The target is a plasmid stabilization system protein from Campylobacterales. Its site is a mostly helical surface, edged by loops, where hydrophobic side chains lie among charged and polar ones.

Target sequence: MQQTPYLSKDFLSQLDAILDFYSKDSIETTRAFYSELVERLKSISYMPYRFRKNKTINREDTRDLIFKGYVVVFRIEQDHIKILAIYKHNLTPYS

We start from this antibody Fv: VH: EVTLKESGPALVKPTQTLTLTCTFSGFSSSLLDVTAGWIRQPPGKALEWLANIWFFDQKVYNPSLKNRLTISKDTSKNQVVLTMTNMDPVDTATYYCARSLGGRLYVWGQGTMVTVSS VL: DIQMTQSPSSLSASVGDRVTITCLASEDINKRLAWYQQKPGKAPKLLIYAASRLQSGVPSRFSGSGSGTDYTLTISSLQPEDFATYYCQQSKSFSLTFGGGTKVEIK

Nothing here is measured in a lab: every structure and every outcome is a computer prediction. Numbering is sequential along each chain. Binder residues carry a VH or VL label, and unlabelled residues belong to the target. Each step makes a mutation in the best design so far, which we call the reference, and is compared with it.

## Step 1: VH G102V

We begin in CDR-H3 with VH G102V, which ranks about level with the starting design. The glycine only grazes D16, L19 and D20, whereas valine rests against D16 and L19. Elsewhere, VH L32 meets K42, and salt bridges link VH R104 to D20 and VL R32 to D16. These extra contacts bring no clear predicted benefit, so we keep the glycine.

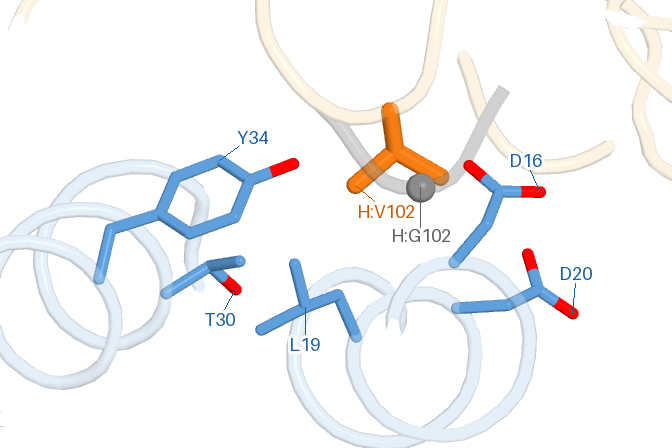
VH G102V near D16, L19 and D20, with the old side chain in gray, the new one in orange and target residues in blue. The close-ups each come from a single predicted structure, whose polar contacts are dashed; only those that persist from model to model count as bonds in the text.

## Step 2: VH F55P

In CDR-H2, VH F55P is predicted to improve binding. Phenylalanine reaches across a hydrophobic patch made of L7, F11, L15, Y34, V38 and L41. Proline keeps only Y34 and V38, while VH L101 gains a contact with R31.

Why might less coverage help? Proline may steady the loop by restricting its backbone, or the phenyl ring may have been crowded. VH P55 becomes part of the reference.

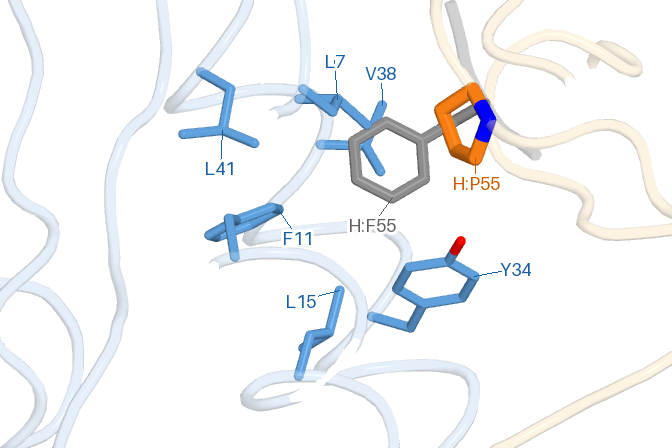
VH F55P with target residues L7, F11, L15, Y34, V38 and L41.

## Step 3: VH Y106A

VH Y106A, in CDR-H3, scores below the reference. The tyrosine lies against I27, and alanine makes no lasting contact with the target. An aromatic ring offers a broad surface to a branched hydrophobic side chain, and a methyl group is probably too short to replace it. The tyrosine stays.

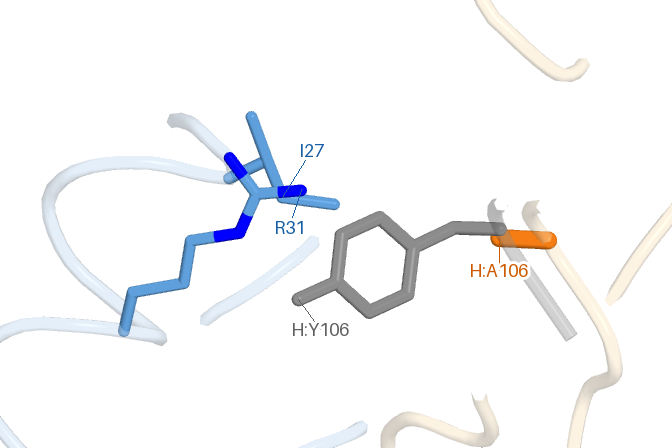
VH Y106A beside I27 and R31 of the target.

## Step 4: VL Y49E

The framework mutation VL Y49E leaves predicted affinity about the same. Tyrosine touches S23 and hydrogen bonds to its backbone, while glutamate makes its own hydrogen bond to S23. One polar contact seems able to stand in for the other at this target loop, and we leave the reference as it is.

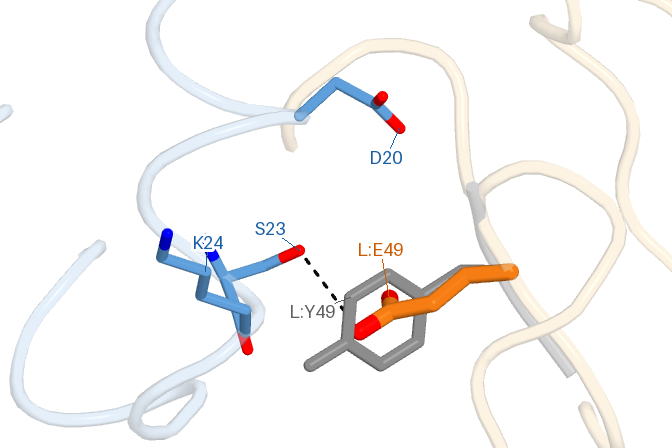
VL Y49E with D20, S23 and K24.

## Step 5: VH G102R

Back in CDR-H3, VH G102R ranks far worse. Glycine sits just within reach of D16, L19 and D20, so a positive charge might look like a natural partner for the two aspartates. Yet the variant cannot be placed reliably on the target, leaving no new contacts to inspect. Since valine is tolerated, the likely trouble is arginine's length or the cost of burying its charge. We set it aside.

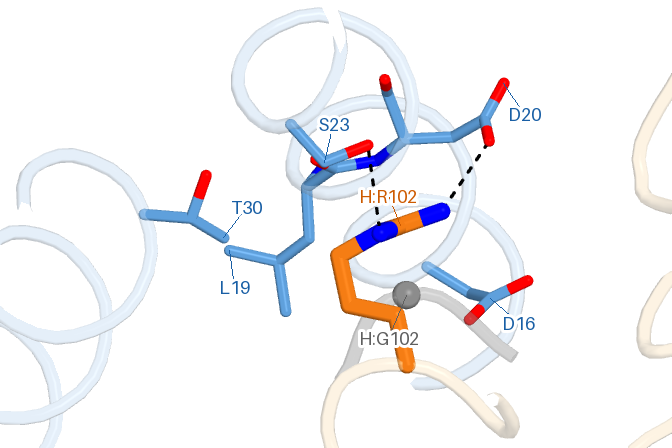
VH G102R near D16, L19, D20, S23 and T30.

## Step 6: VH L101D

One position earlier, VH L101D is predicted to impair binding severely. Leucine nestles among L19, I27, T30, R31 and Y34, and with aspartate there is no trustworthy model of the complex. The two side chains branch alike, but a carboxylate is costly to strip of water and probably suits this largely nonpolar pocket poorly. We retain leucine.

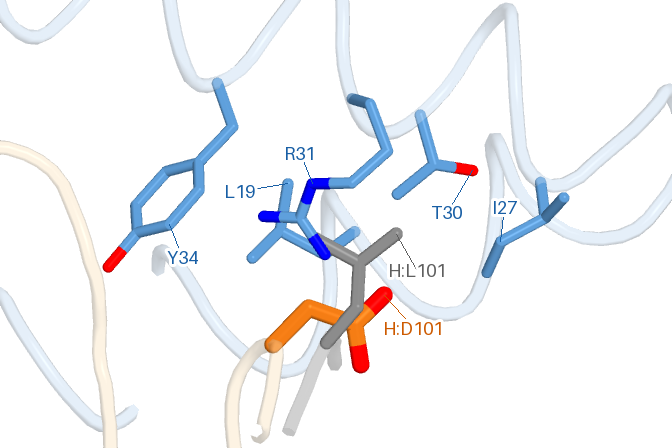
VH L101D among L19, I27, T30, R31 and Y34.

## Step 7: VH F56H

With VH F56H in CDR-H2, predicted affinity is much lower. Phenylalanine bridges P5 and L7, in the target's N-terminal loop, and the helical residues V38, L41 and K42. The histidine variant's placement is too uncertain to interpret. Histidine is also aromatic, but it is smaller and more polar, which suggests that this patch needs a hydrophobic surface. Phenylalanine remains.

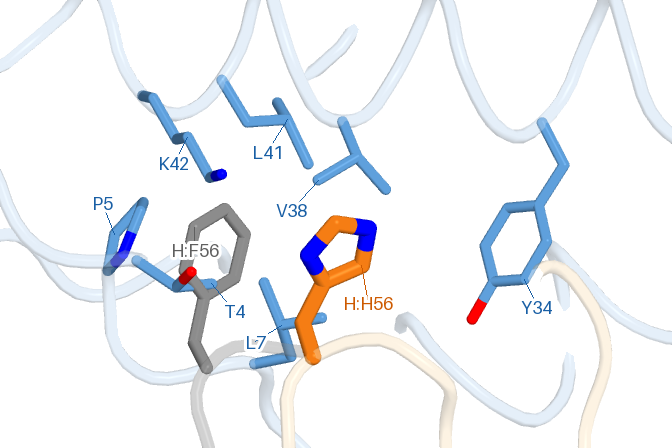
VH F56H with target residues including P5, L7, V38, L41 and K42.

## Step 8: VL S52D

VL S52D, in CDR-L2, ranks alongside the reference. Neither serine nor aspartate holds a contact with the target, so the added charge probably just faces solvent. We do not carry it forward.

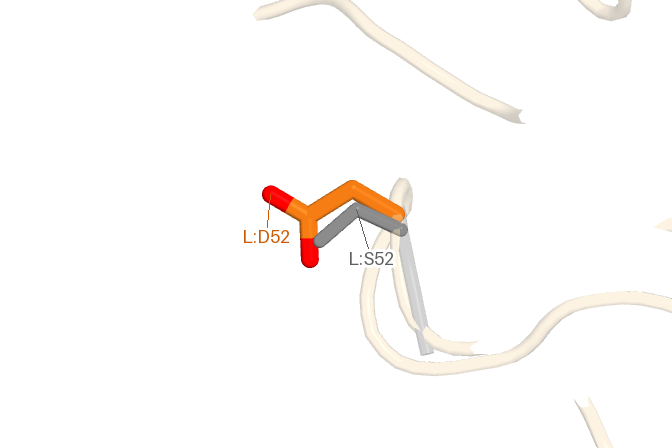
VL S52D, with no target residue near enough to draw.

## Step 9: VL Q55E

Further along CDR-L2, VL Q55E makes little difference to predicted binding. Both the amide and the acid lack a stable partner on the target. VH L101 loses its contacts with L19 and R31, apparently at little cost, so not every contact of that leucine seems essential. The reference keeps glutamine.

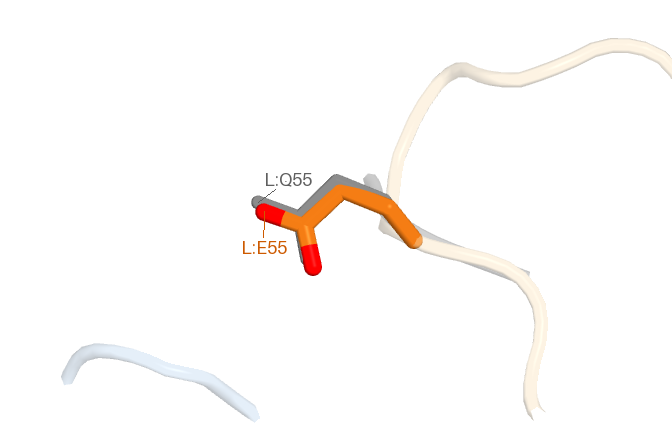
VL Q55E, with no target residue within drawing range.

## Step 10: VL R32A

Turning to CDR-L1, VL R32A ranks worse. Arginine leans on A17, and alanine gives up that contact. D16 and D20 are close by, so removing the positive charge may also weaken attraction to this acidic stretch, although the mutation cannot separate charge from reach. We keep arginine.

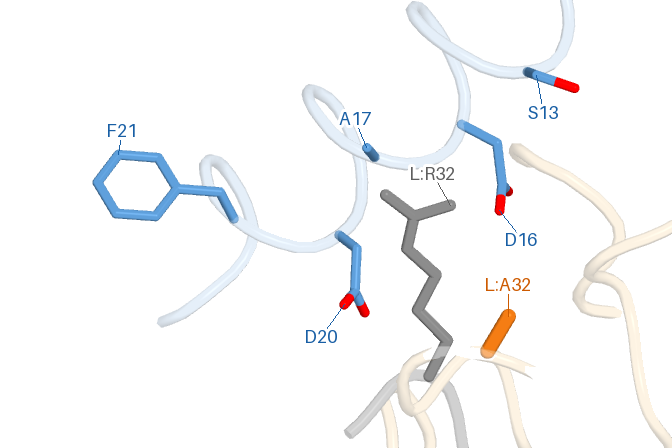
VL R32A near S13, D16, A17, D20 and F21.

## Step 11: VH G102S

VH G102S in CDR-H3 scores about even with the reference. Where glycine hardly meets the target, serine hydrogen bonds to D20 and the backbone of D16, and touches L19. Meanwhile, VH W54 loses contact with D16, and VH L101 with L19. The gains and losses may cancel, and the new hydrogen bonds may merely replace ones to water. Glycine stays.

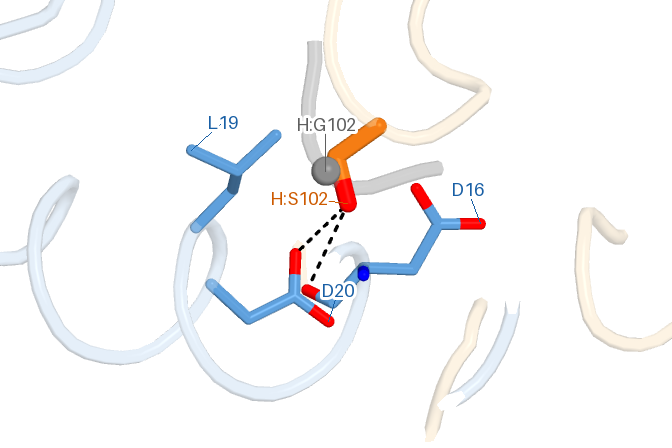
VH G102S beside D16, L19 and D20.

## Step 12: VH L101R

In the same loop, VH L101R scores far below the reference. Leucine contacts L19, I27, T30, R31 and Y34, but arginine lies against L19 and D20, and the antibody shifts. VH D33 gives up its hydrogen bond to S35 and its packing with S35 and V38, and meets Y34 instead. VH L32 gains a backbone hydrogen bond to Y34, and VH Q58 reaches L12.

These additions apparently cannot compensate for the vacated pocket, where a long cation would also sit uncomfortably near R31. The mutation is dropped.

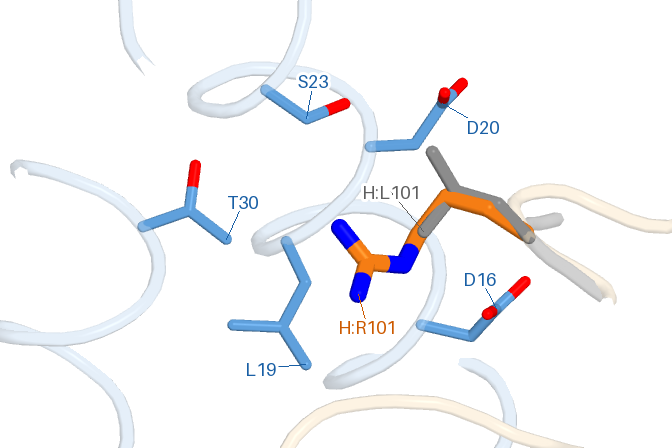
VH L101R near D16, L19, D20, S23 and T30, with the old binder overlaid on the new pose.

## Step 13: VL A50K

Predicted affinity holds roughly steady with VL A50K in CDR-L2. Alanine just brushes D20, while lysine settles against it, and VH L101 loses its contact with R31. No salt bridge appears between the lysine and D20, which may be why bringing opposite charges together earns nothing here. We stay with alanine.

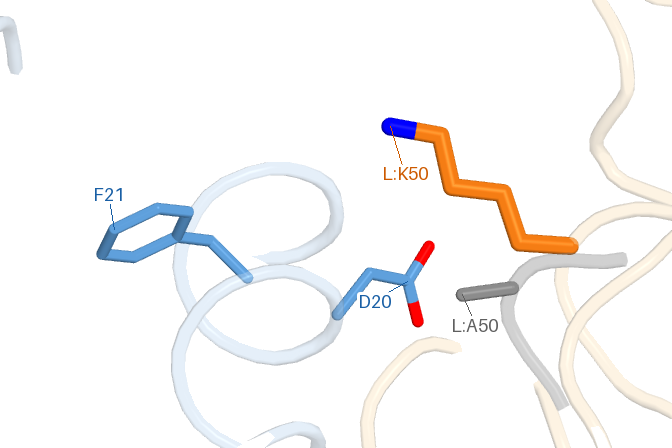
VL A50K next to D20 and F21.

## Step 14: VH L101W

VH L101W, in CDR-H3, ranks much worse. The antibody adopts a different pose, with tryptophan against D16 and L19 and away from leucine's other partners, I27, T30, R31 and Y34. The indole is probably too bulky for the pocket. Together with aspartate and arginine, it suggests that both size and nonpolar character matter here, and we keep leucine.

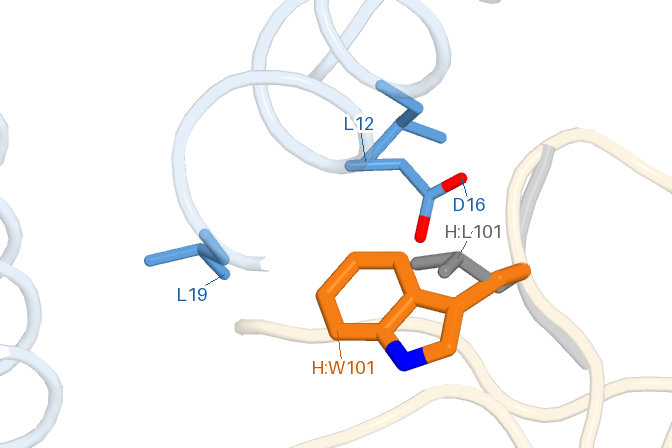
VH L101W near L12, D16 and L19, with the old binder superimposed on the new pose.

## Step 15: VH W54F

In CDR-H2, VH W54F is predicted to improve binding greatly. Tryptophan contacts both L12 and D16, while phenylalanine contacts only L12. The smaller ring may preserve the useful hydrophobic packing while relieving crowding beside a charged side chain, though the contacts alone do not explain so large an effect. The reference now carries VH F55P + VH W54F.

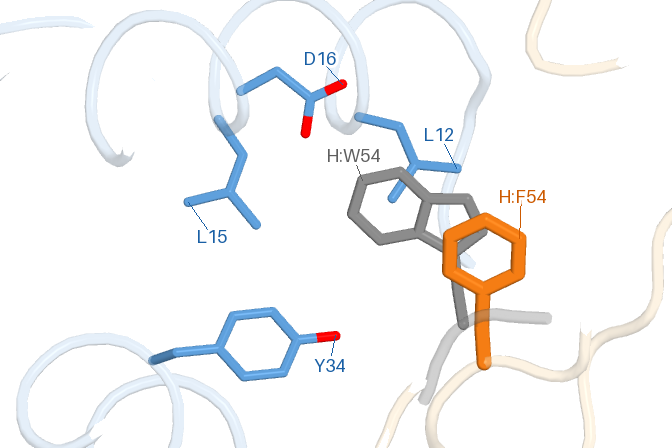
VH W54F with L12, L15, D16 and Y34.

## Step 16: VH Y106A

Repeated on this new reference, VH Y106A gives a far lower predicted affinity. The tyrosine now lies against both I27 and R31, and alanine holds neither. VH L101 also loses Y34, while VH F56 picks up T4. The penalty is larger than in step 3, perhaps because the ring now covers more of the target and helps seat CDR-H3. Tyrosine is retained.

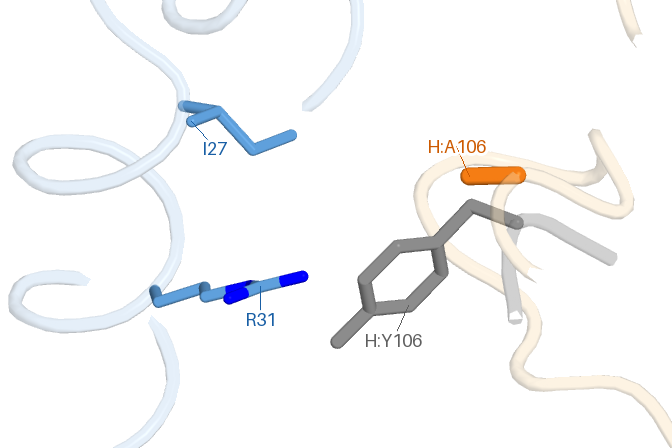
VH Y106A with target residues I27 and R31.

## Step 17: VL F94L

In CDR-L3, VL F94L scores above the reference. Leucine touches the same residues as phenylalanine: K9, L12 and S13. The differences lie elsewhere. VH F56 gains T4, VL K31 meets F21, and VL R32 hydrogen bonds to the backbone of D16. Hydrogen bonds are lost from VH Q58 to the L7 backbone, from VH R104 to S23, and from VL Y49 to the S23 backbone.

The smaller side chain may let VL settle more comfortably against the helix, but no single contact accounts for the gain. We carry leucine forward.

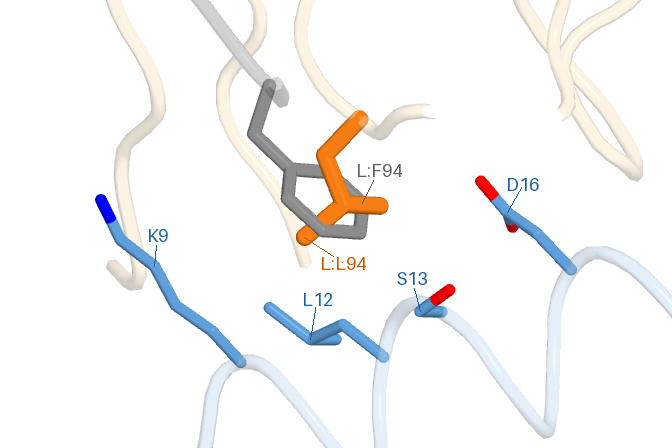
VL F94L beside K9, L12, S13 and D16.

## What this target wants

The best design overall is VH F55P + VH W54F + VL F94L, and it ranks far better than the start.

Its sequence is: VH: EVTLKESGPALVKPTQTLTLTCTFSGFSSSLLDVTAGWIRQPPGKALEWLANIFPFDQKVYNPSLKNRLTISKDTSKNQVVLTMTNMDPVDTATYYCARSLGGRLYVWGQGTMVTVSS VL: DIQMTQSPSSLSASVGDRVTITCLASEDINKRLAWYQQKPGKAPKLLIYAASRLQSGVPSRFSGSGSGTDYTLTISSLQPEDFATYYCQQSKSLSLTFGGGTKVEIK

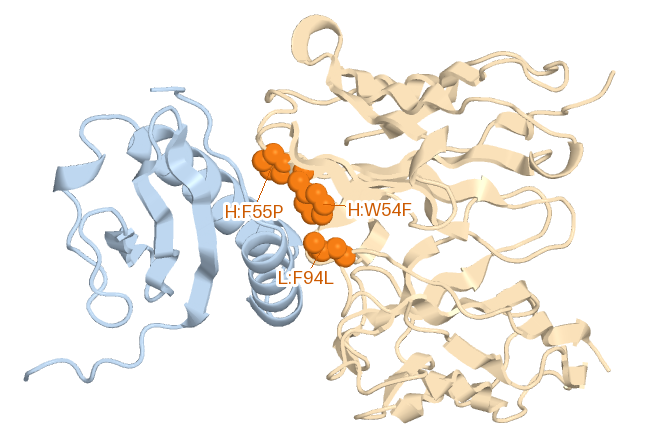
The final complex, with the target in pale blue, the binder in pale orange and the side chains changed by VH F55P + VH W54F + VL F94L as orange spheres.

The predictions favor hydrophobic side chains sized to their sites. VH L101 supplies a medium aliphatic group among I27, T30, R31 and Y34, with the ring of VH Y106 covering I27 and R31. VH F56 places a nonpolar ring between the N-terminal loop and V38, L41 and K42. Elsewhere, the more compact option ranks better: VH F54 on L12, VH P55 on Y34 and V38, and VL L94 on K9, L12 and S13.

Beside the acidic stretch, the predictions prefer the long, positive VL R32 to alanine. In the final model, both it and VH R104 form salt bridges with D20, although the latter position is untested.

The changes to avoid, as modelled, are charge or great bulk at VH 101, arginine at VH 102, a polar ring at VH 56, and cutting VH Y106 or VL R32 back to alanine. Added charges in and around CDR-L2 make little difference. On this surface, predicted binding appears to depend more on how well a side chain fits than on how much of the target it touches.